Side-chain choices for a nanobody against a Corynebacterium YlxR domain-containing protein

How does a binder fit a surface where oily side chains, charged groups and exposed backbone lie side by side? That is the problem at this site on a YlxR domain-containing protein from Corynebacterium, which spans helices, strands and loops. All structures and outcomes here are computed predictions, untested by experiment.

Target sequence: MSKGMNPVRTCIATHKRFDDAHLLRMVIDPNDHHRILADPGRGLPGRGAWITPELSALEKALQRRAFARAFKTSRKLDAGHVRTYLEARAASPTRECKEDRH

Starting nanobody: EVQLVESGGGLVQPGGSLRLSCAASGRTSSIVFMAWYRQAPGKGRELVAGIYDGGIIVYADSVKGRFTISRDNAKNTLYLQMNSLRPEDTAVYYCAAVAPPSYSSSSNPYPWELYWGQGTLVTVSS

Predicted starting complex, target first:
Amino acid sequence: MSKGMNPVRTCIATHKRFDDAHLLRMVIDPNDHHRILADPGRGLPGRGAWITPELSALEKALQRRAFARAFKTSRKLDAGHVRTYLEARAASPTRECKEDRH
Amino acid sequence: EVQLVESGGGLVQPGGSLRLSCAASGRTSSIVFMAWYRQAPGKGRELVAGIYDGGIIVYADSVKGRFTISRDNAKNTLYLQMNSLRPEDTAVYYCAAVAPPSYSSSSNPYPWELYWGQGTLVTVSS
Repeated sequence: MSKGMNPVRTCIATHKRFDDAHLLRMVIDPNDHHRILADPGRGLPGRGAWITPELSALEKALQRRAFARAFKTSRKLDAGHVRTYLEARAASPTRECKEDRH
Repeated sequence: EVQLVESGGGLVQPGGSLRLSCAASGRTSSIVFMAWYRQAPGKGRELVAGIYDGGIIVYADSVKGRFTISRDNAKNTLYLQMNSLRPEDTAVYYCAAVAPPSYSSSSNPYPWELYWGQGTLVTVSS
């Protein structure tokens, strides 16, 4: 029995549409309404915004003030937690096809 | 991959306490978020509390001040201390963990993987 298809979402940084399995969901921290949290588990309550999980997309979103539009707020928002997550993800090892190692 | 095993559920009277545990094994160093969810009969599964690898904690409003989430990184174990239990806290409690996959495809973005435990039943009744 196959699972349902993932919804398609718009990346707030590039305005391109992707299967949401390839995007990072983000929400406003329910305990600090100025902080944006990365929500890779997709369980956090509240309005979600979606971004390509790359540091370059985060920089575009900041330059274009995309977070304020996506969250429909005039508050100054702090994306530091999202940055930390994207930096950690970019540093994770990636397996590649390699020559035989013995 | 990641395996999660919950324990600590049971029957307790209103006002009582329980401590849930979730032992994680496998690729535990890759886990970036762990959480407790619960599902009451006839209802959807809802987030109860979550903890990020950087230490940020989130709680559902219904449990703030009564439940405490914590994680022992050395034991790879997530805890939920539940105090002042109420009948509406009756549910199956699930441990969840989020990690990136062990490798990424060159043709697709790097997906997140979500892992679930089997669940542990908490019943709050006189």

Numbering is sequential along each chain and follows no antibody scheme. Each variant is made from and compared with the reference, the best design so far.

1. Q: In the binder's CDR3, Tyr103 rests on target Arg95, and Ser104 grazes Thr94 and Arg95. Before I order Y103K+S104R, does it hurt binding? A: Yes, predicted binding suffers, and no reliable pose emerges. Positive charges near Arg95 may be unwelcome, but the mutations' effects cannot be separated.

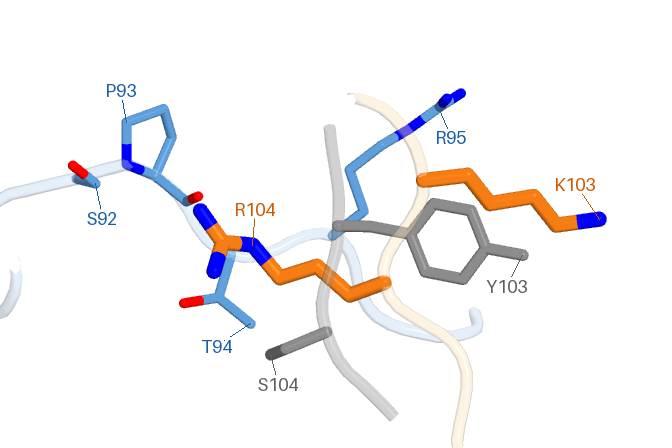
Y103K+S104R overlaid on the reference pose near target Thr94 and Arg95, with old side chains gray, new ones orange and target residues blue. Throughout, dashed lines are the polar contacts of just the one model drawn; a bond that most other predictions lack is treated as absent in the text.

2. Q: Binder Trp112 lies against target Leu24, Pro40 and Tyr85, while its CDR3 neighbor Leu114 makes no steady contact. Gain, loss or no change from W112Y+L114V? A: A predicted loss, with the binder's placement uncertain. A hydroxyl may suit this largely nonpolar patch poorly, though L114V could also contribute.

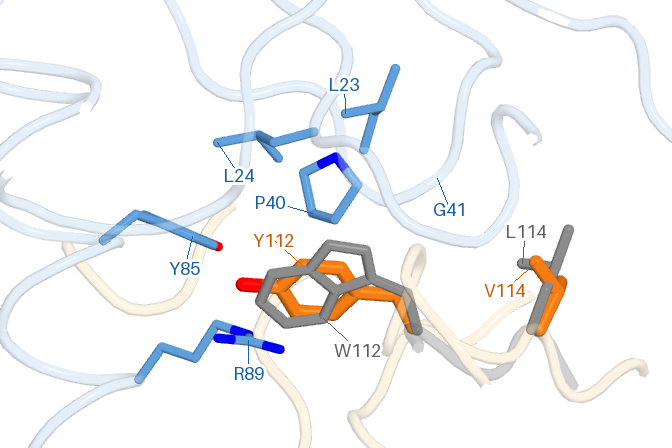
W112Y+L114V overlaid on the reference pose near target Leu24, Pro40 and Tyr85.

3. Q: Binder Phe33, in CDR1, only brushes target Tyr85. What's the likely effect of F33E? A: A large predicted gain, making this the reference. Glu33 hydrogen-bonds to Tyr85 and contacts target Pro40, which seems to outweigh the like charge of target Asp39 nearby. Binder Asp53 now meets Tyr85, while binder Tyr52 loses that contact and its bond to the target's Ala38 backbone.

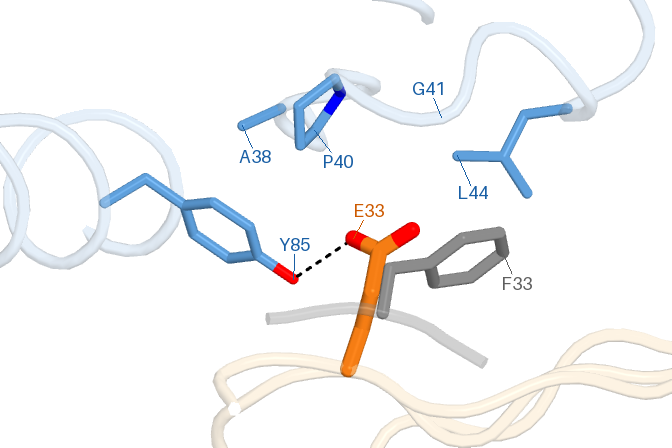
F33E beside target Ala38, Pro40 and Tyr85.

4. Q: Binder Tyr103 now skims target Pro93 and Thr94. Before Y103G goes on the order sheet, does it hurt binding? A: Yes, predicted binding suffers badly, and the pose is unresolved. Such light contacts do not explain this; glycine may make CDR3 too flexible.

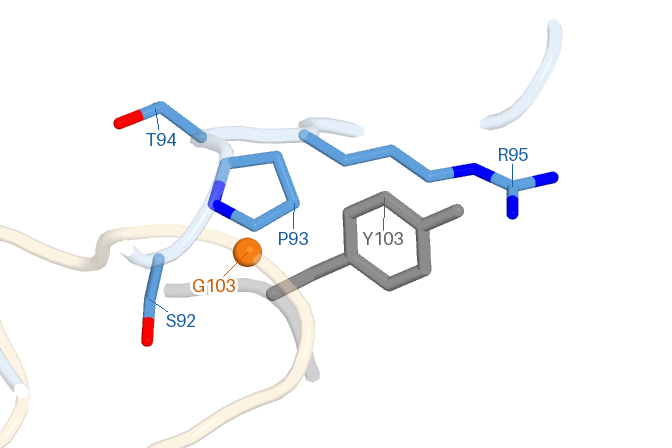
Y103G overlaid on the reference pose near target Pro93 and Thr94.

5. Q: Binder Ile56, in CDR2, nestles against target Arg35, Leu37 and His81. Gain, loss or no change from I56L? A: A large predicted loss, with no dependable pose. Leucine is similarly oily but branches farther from the backbone, so shape probably matters here.

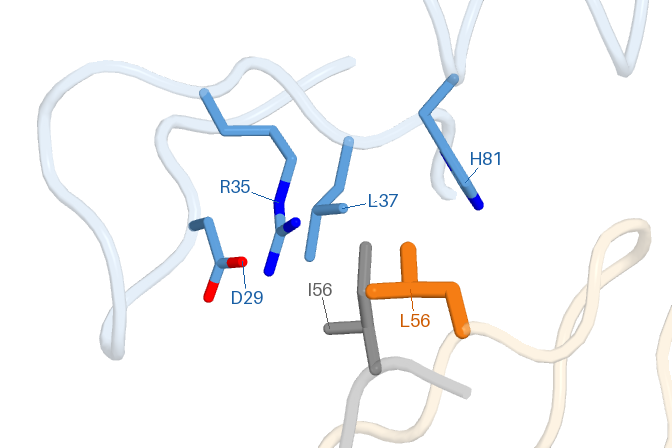
I56L beside target Arg35, Leu37 and His81.

6. Q: Binder Pro100, in CDR3, sits on target Ala88. What's the likely effect of P100T? A: No real change is predicted, and the reference stays. Thr100 keeps the contact. A backbone hydrogen bond forms between binder Asp53 and target Tyr85, perhaps offsetting one lost between binder Pro101 and target Ser92.

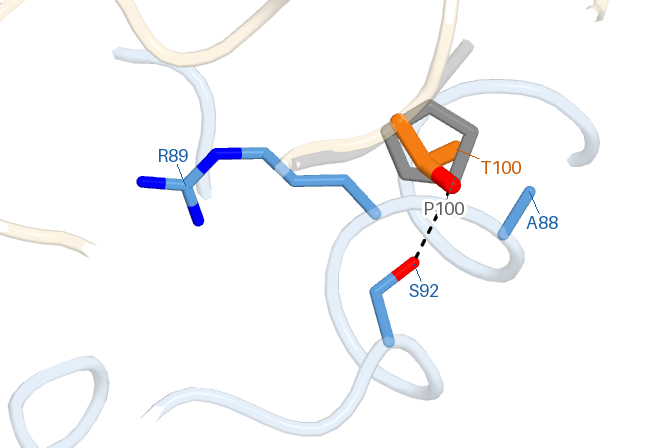
P100T beside target Ala88, Arg89 and Ser92.

7. Q: Binder Pro100 meets target Ala88, while binder Tyr110 touches target Ala21 and Arg42 and hydrogen-bonds to the Pro40 backbone. Before I order P100M+Y110D, does it hurt binding? A: Yes, predicted binding falls sharply, leaving no clear pose. Losing the tyrosine's ring and hydroxyl is a plausible cause, but methionine may share the blame.

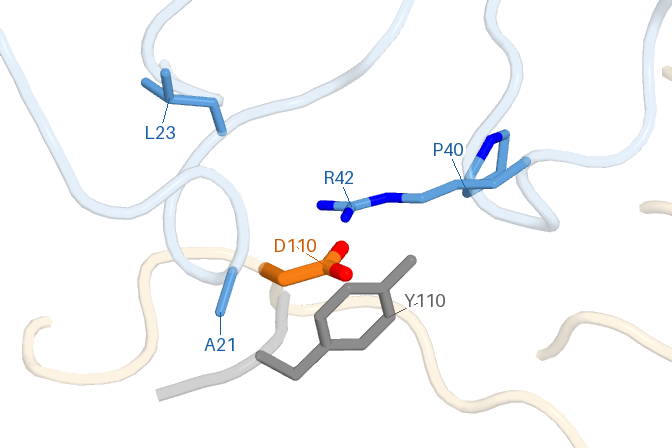
Y110D overlaid on the reference pose near target Ala21, Pro40 and Arg42.

8. Q: Binder Ile57, in CDR2, has a backbone hydrogen bond to target Asn31, and binder Val98, in CDR3, touches target Pro40. Gain, loss or no change from I57L+V98T? A: A large predicted loss, without a trustworthy pose. Threonine may be too polar against proline, or leucine may shift CDR2.

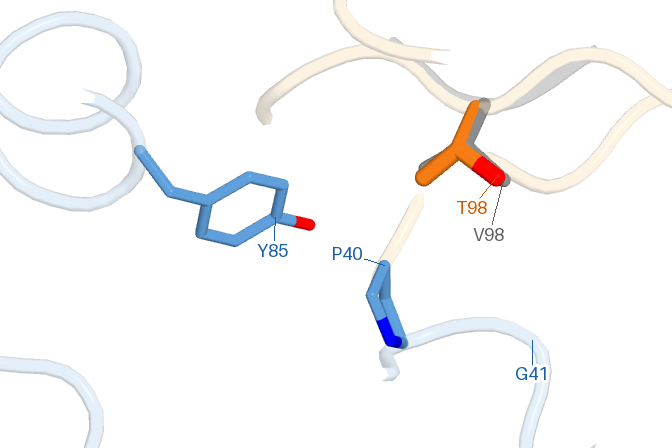
V98T beside target Pro40, Gly41 and Tyr85.

9. Q: Binder Trp112 now contacts target Leu24, Pro40, Pro53, Tyr85, Leu86 and Arg89. What's the likely effect of W112F? A: A predicted gain, and the mutation is carried forward. Phe112 gives up Pro53 and Leu86 but keeps the rest. Binder Tyr110 trades its bond to Pro40 for a backbone bond to Arg89, and binder Glu33 sits clear of target Asp39 in this model. The smaller, wholly nonpolar ring may seat more comfortably.

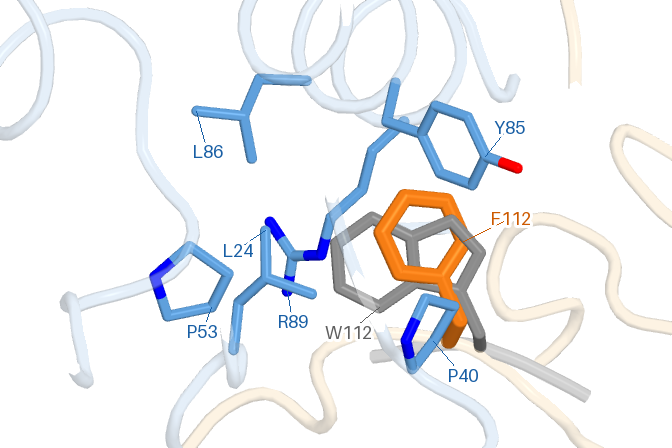
W112F among target Leu24, Pro40, Tyr85 and Arg89.

10. Q: Binder Asp53, in CDR2, leans on target Tyr85, while binder Ser102, in CDR3, has no steady partner. Before I order D53R+S102A, does it hurt binding? A: No, it is predicted to help, and this becomes the reference. Arg53 lies along target Thr84 and Tyr85, with backbone hydrogen bonds to His81 and Tyr85. Ala102 just grazes target Pro93. The contacts suggest a better fit to the helix, but neither mutation is tested alone.

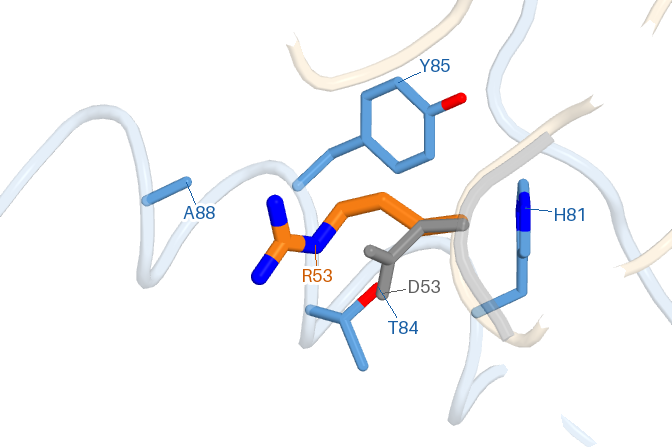
D53R beside target His81, Thr84 and Tyr85.

11. Q: Binder Phe112 sits among target Leu24, Pro40, Tyr85 and Arg89. Gain, loss or no change from F112Y? A: A large predicted loss. Tyr112 keeps these contacts and even hydrogen-bonds to the Tyr85 backbone, but binder Pro100 shifts off target Ala88, and binder Pro101 loses its bond to target Ser92. Burying a hydroxyl may cost more than its bond repays.

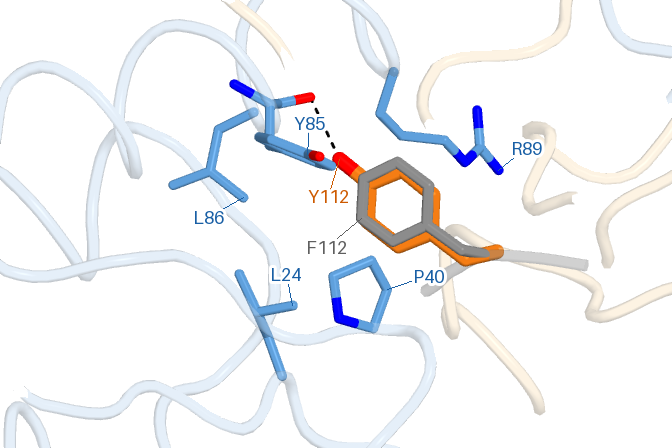
F112Y among target Leu24, Pro40, Tyr85 and Arg89.

12. Q: Binder Pro109, in CDR3, rests on target His22. What's the likely effect of P109Q? A: Little change is predicted, so proline stays. Gln109 only brushes target His22, Pro53 and Arg89, while binder Tyr103 settles onto target Arg95. Close packing at position 109 seems dispensable.

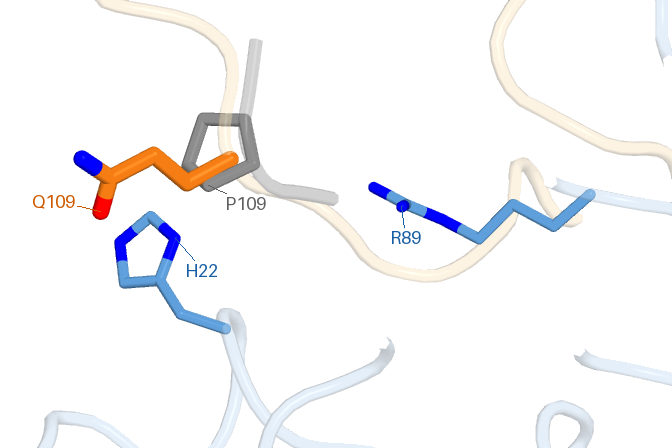
P109Q beside target His22 and Arg89.

13. Q: Binder Ala102 scarcely reaches target Pro93. Before A102F goes on the order sheet, does it hurt binding? A: No, it is predicted to be essentially neutral, and it is not kept. Phe102 contacts target Arg95, and their backbones hydrogen-bond. Binder Pro100 moves from target Ala88 to Ser92, and binder Pro101 loses its Ser92 bond, so gains and losses may cancel.

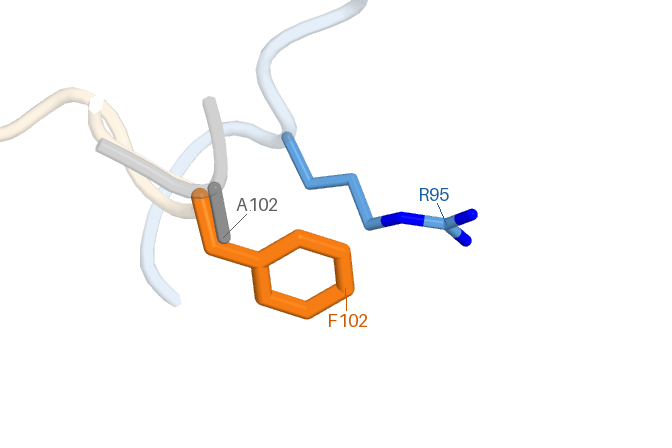
A102F beside target Arg95.

14. Q: In the current reference, binder Tyr103 lightly touches target Pro93 and Cys97. Gain, loss or no change from Y103G here? A: A predicted loss. Gly103 grazes target Ser92, and binder Ile57 gains a backbone bond to target Asn31. The contacts again explain little, leaving loop flexibility as a possible cause.

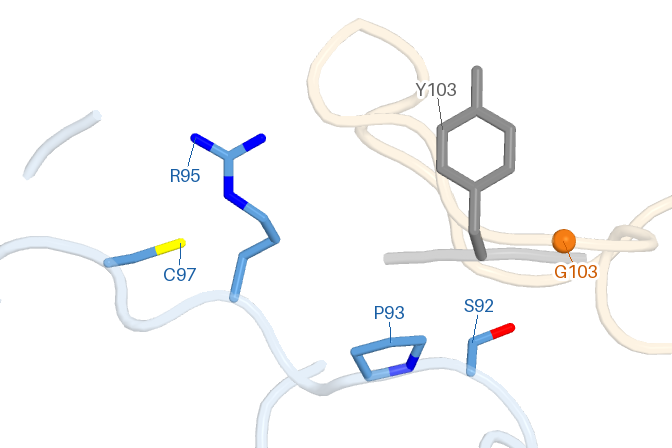
Y103G near target Ser92, Pro93 and Cys97.

15. Q: Binder Arg53 lies on target Thr84 and Tyr85, with backbone bonds to His81 and Tyr85. What's the likely effect of R53F? A: A predicted loss in binding. Phe53 adds packing against target His81 and Ala88 but lacks the Tyr85 bond. In the binder's framework, Tyr37 loses its bond to target Gly41, and Leu47 leaves target Gly43. The rigid ring may nudge the whole binder out of place.

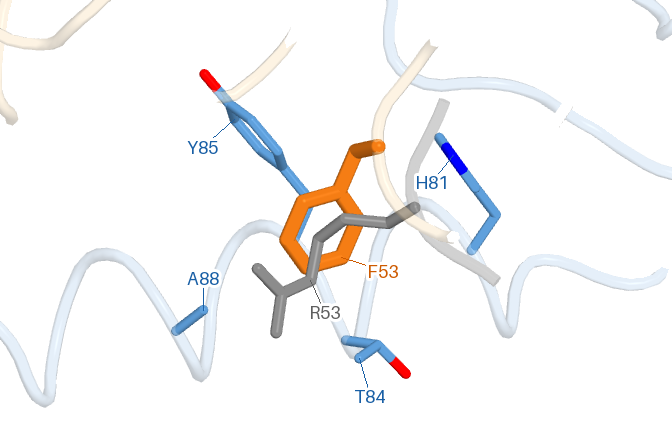
R53F beside target His81, Thr84, Tyr85 and Ala88.

16. Q: Binder Tyr52 touches target Leu44, and binder Arg53 grips the target helix at His81, Thr84 and Tyr85. Before I order Y52E+R53G, does it hurt binding? A: Yes, predicted binding suffers greatly, and no convincing pose appears. A charge beside leucine, the missing arginine side chain, or both could be responsible.

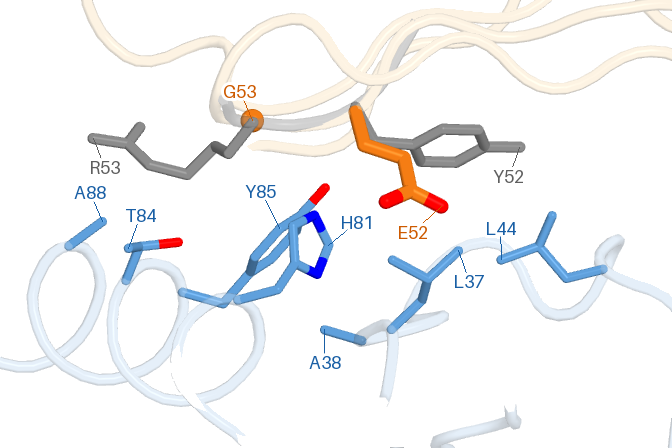
Y52E+R53G overlaid on the reference pose near target Leu44, His81 and Tyr85.

17. Q: Binder Ile56 still fits against target Arg35, Leu37 and His81. Gain, loss or no change from I56T? A: A large predicted loss. Thr56 hydrogen-bonds to Arg35 and keeps Leu37 but loses His81. Together with I56L, this suggests that the spot needs both isoleucine's nonpolar bulk and its branching.

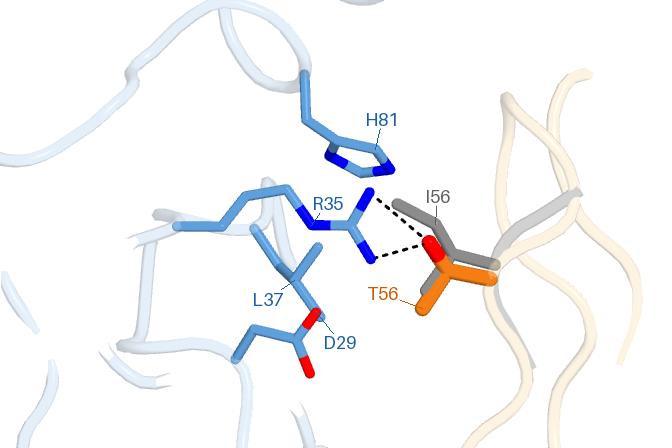
I56T beside target Arg35, Leu37 and His81.

18. Q: Binder Asn108, in CDR3, makes glancing contact with target Arg89. What's the likely effect of N108R? A: No real change is predicted, and the reference stands. Arg108 lies against target His22 and forms a backbone hydrogen bond with it. The cost of ordering a long side chain may offset these contacts.

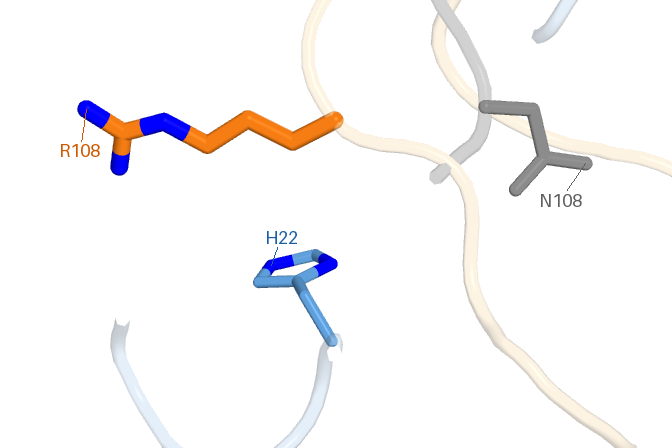
N108R beside target His22, with the reference binder overlaid on the new pose.

The best design is variant 10, which carries F33E+D53R+S102A+W112F. It is predicted to bind far better than the start, and its interface is modelled with confidence.

Final nanobody: EVQLVESGGGLVQPGGSLRLSCAASGRTSSIVEMAWYRQAPGKGRELVAGIYRGGIIVYADSVKGRFTISRDNAKNTLYLQMNSLRPEDTAVYYCAAVAPPAYSSSSNPYPFELYWGQGTLVTVSS

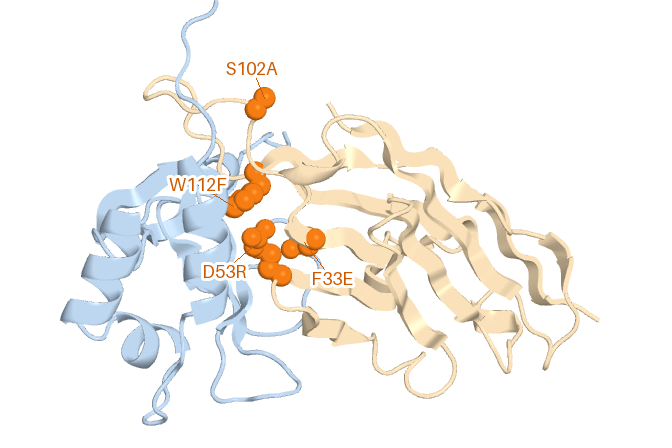
The final complex, with the target pale blue, the binder pale orange and side chains that differ from the start as orange spheres.

What does this target want from a binder? The predictions favor covering target Pro40 and the helix around Tyr85. On the binder, that means a hydrogen-bonding glutamate at 33, even with target Asp39 close by in the final model, a plain phenyl ring at 112, and arginine at 53, which arrives together with Ala102. They also favor isoleucine at 56 against target Arg35, Leu37 and His81, and tyrosine at 103 despite its sparse contacts. Binder Tyr52, Val98 and Tyr110 look worth keeping, though that evidence comes from paired mutations.

Binder positions 100, 102, 108 and 109 tolerate the single mutations tried, without predicted benefit. The models disfavor tyrosine at 112, leucine or threonine at 56, phenylalanine at 53 and glycine at 103. At the snug positions 56 and 112, they favor nonpolar fit over an added hydrogen bond.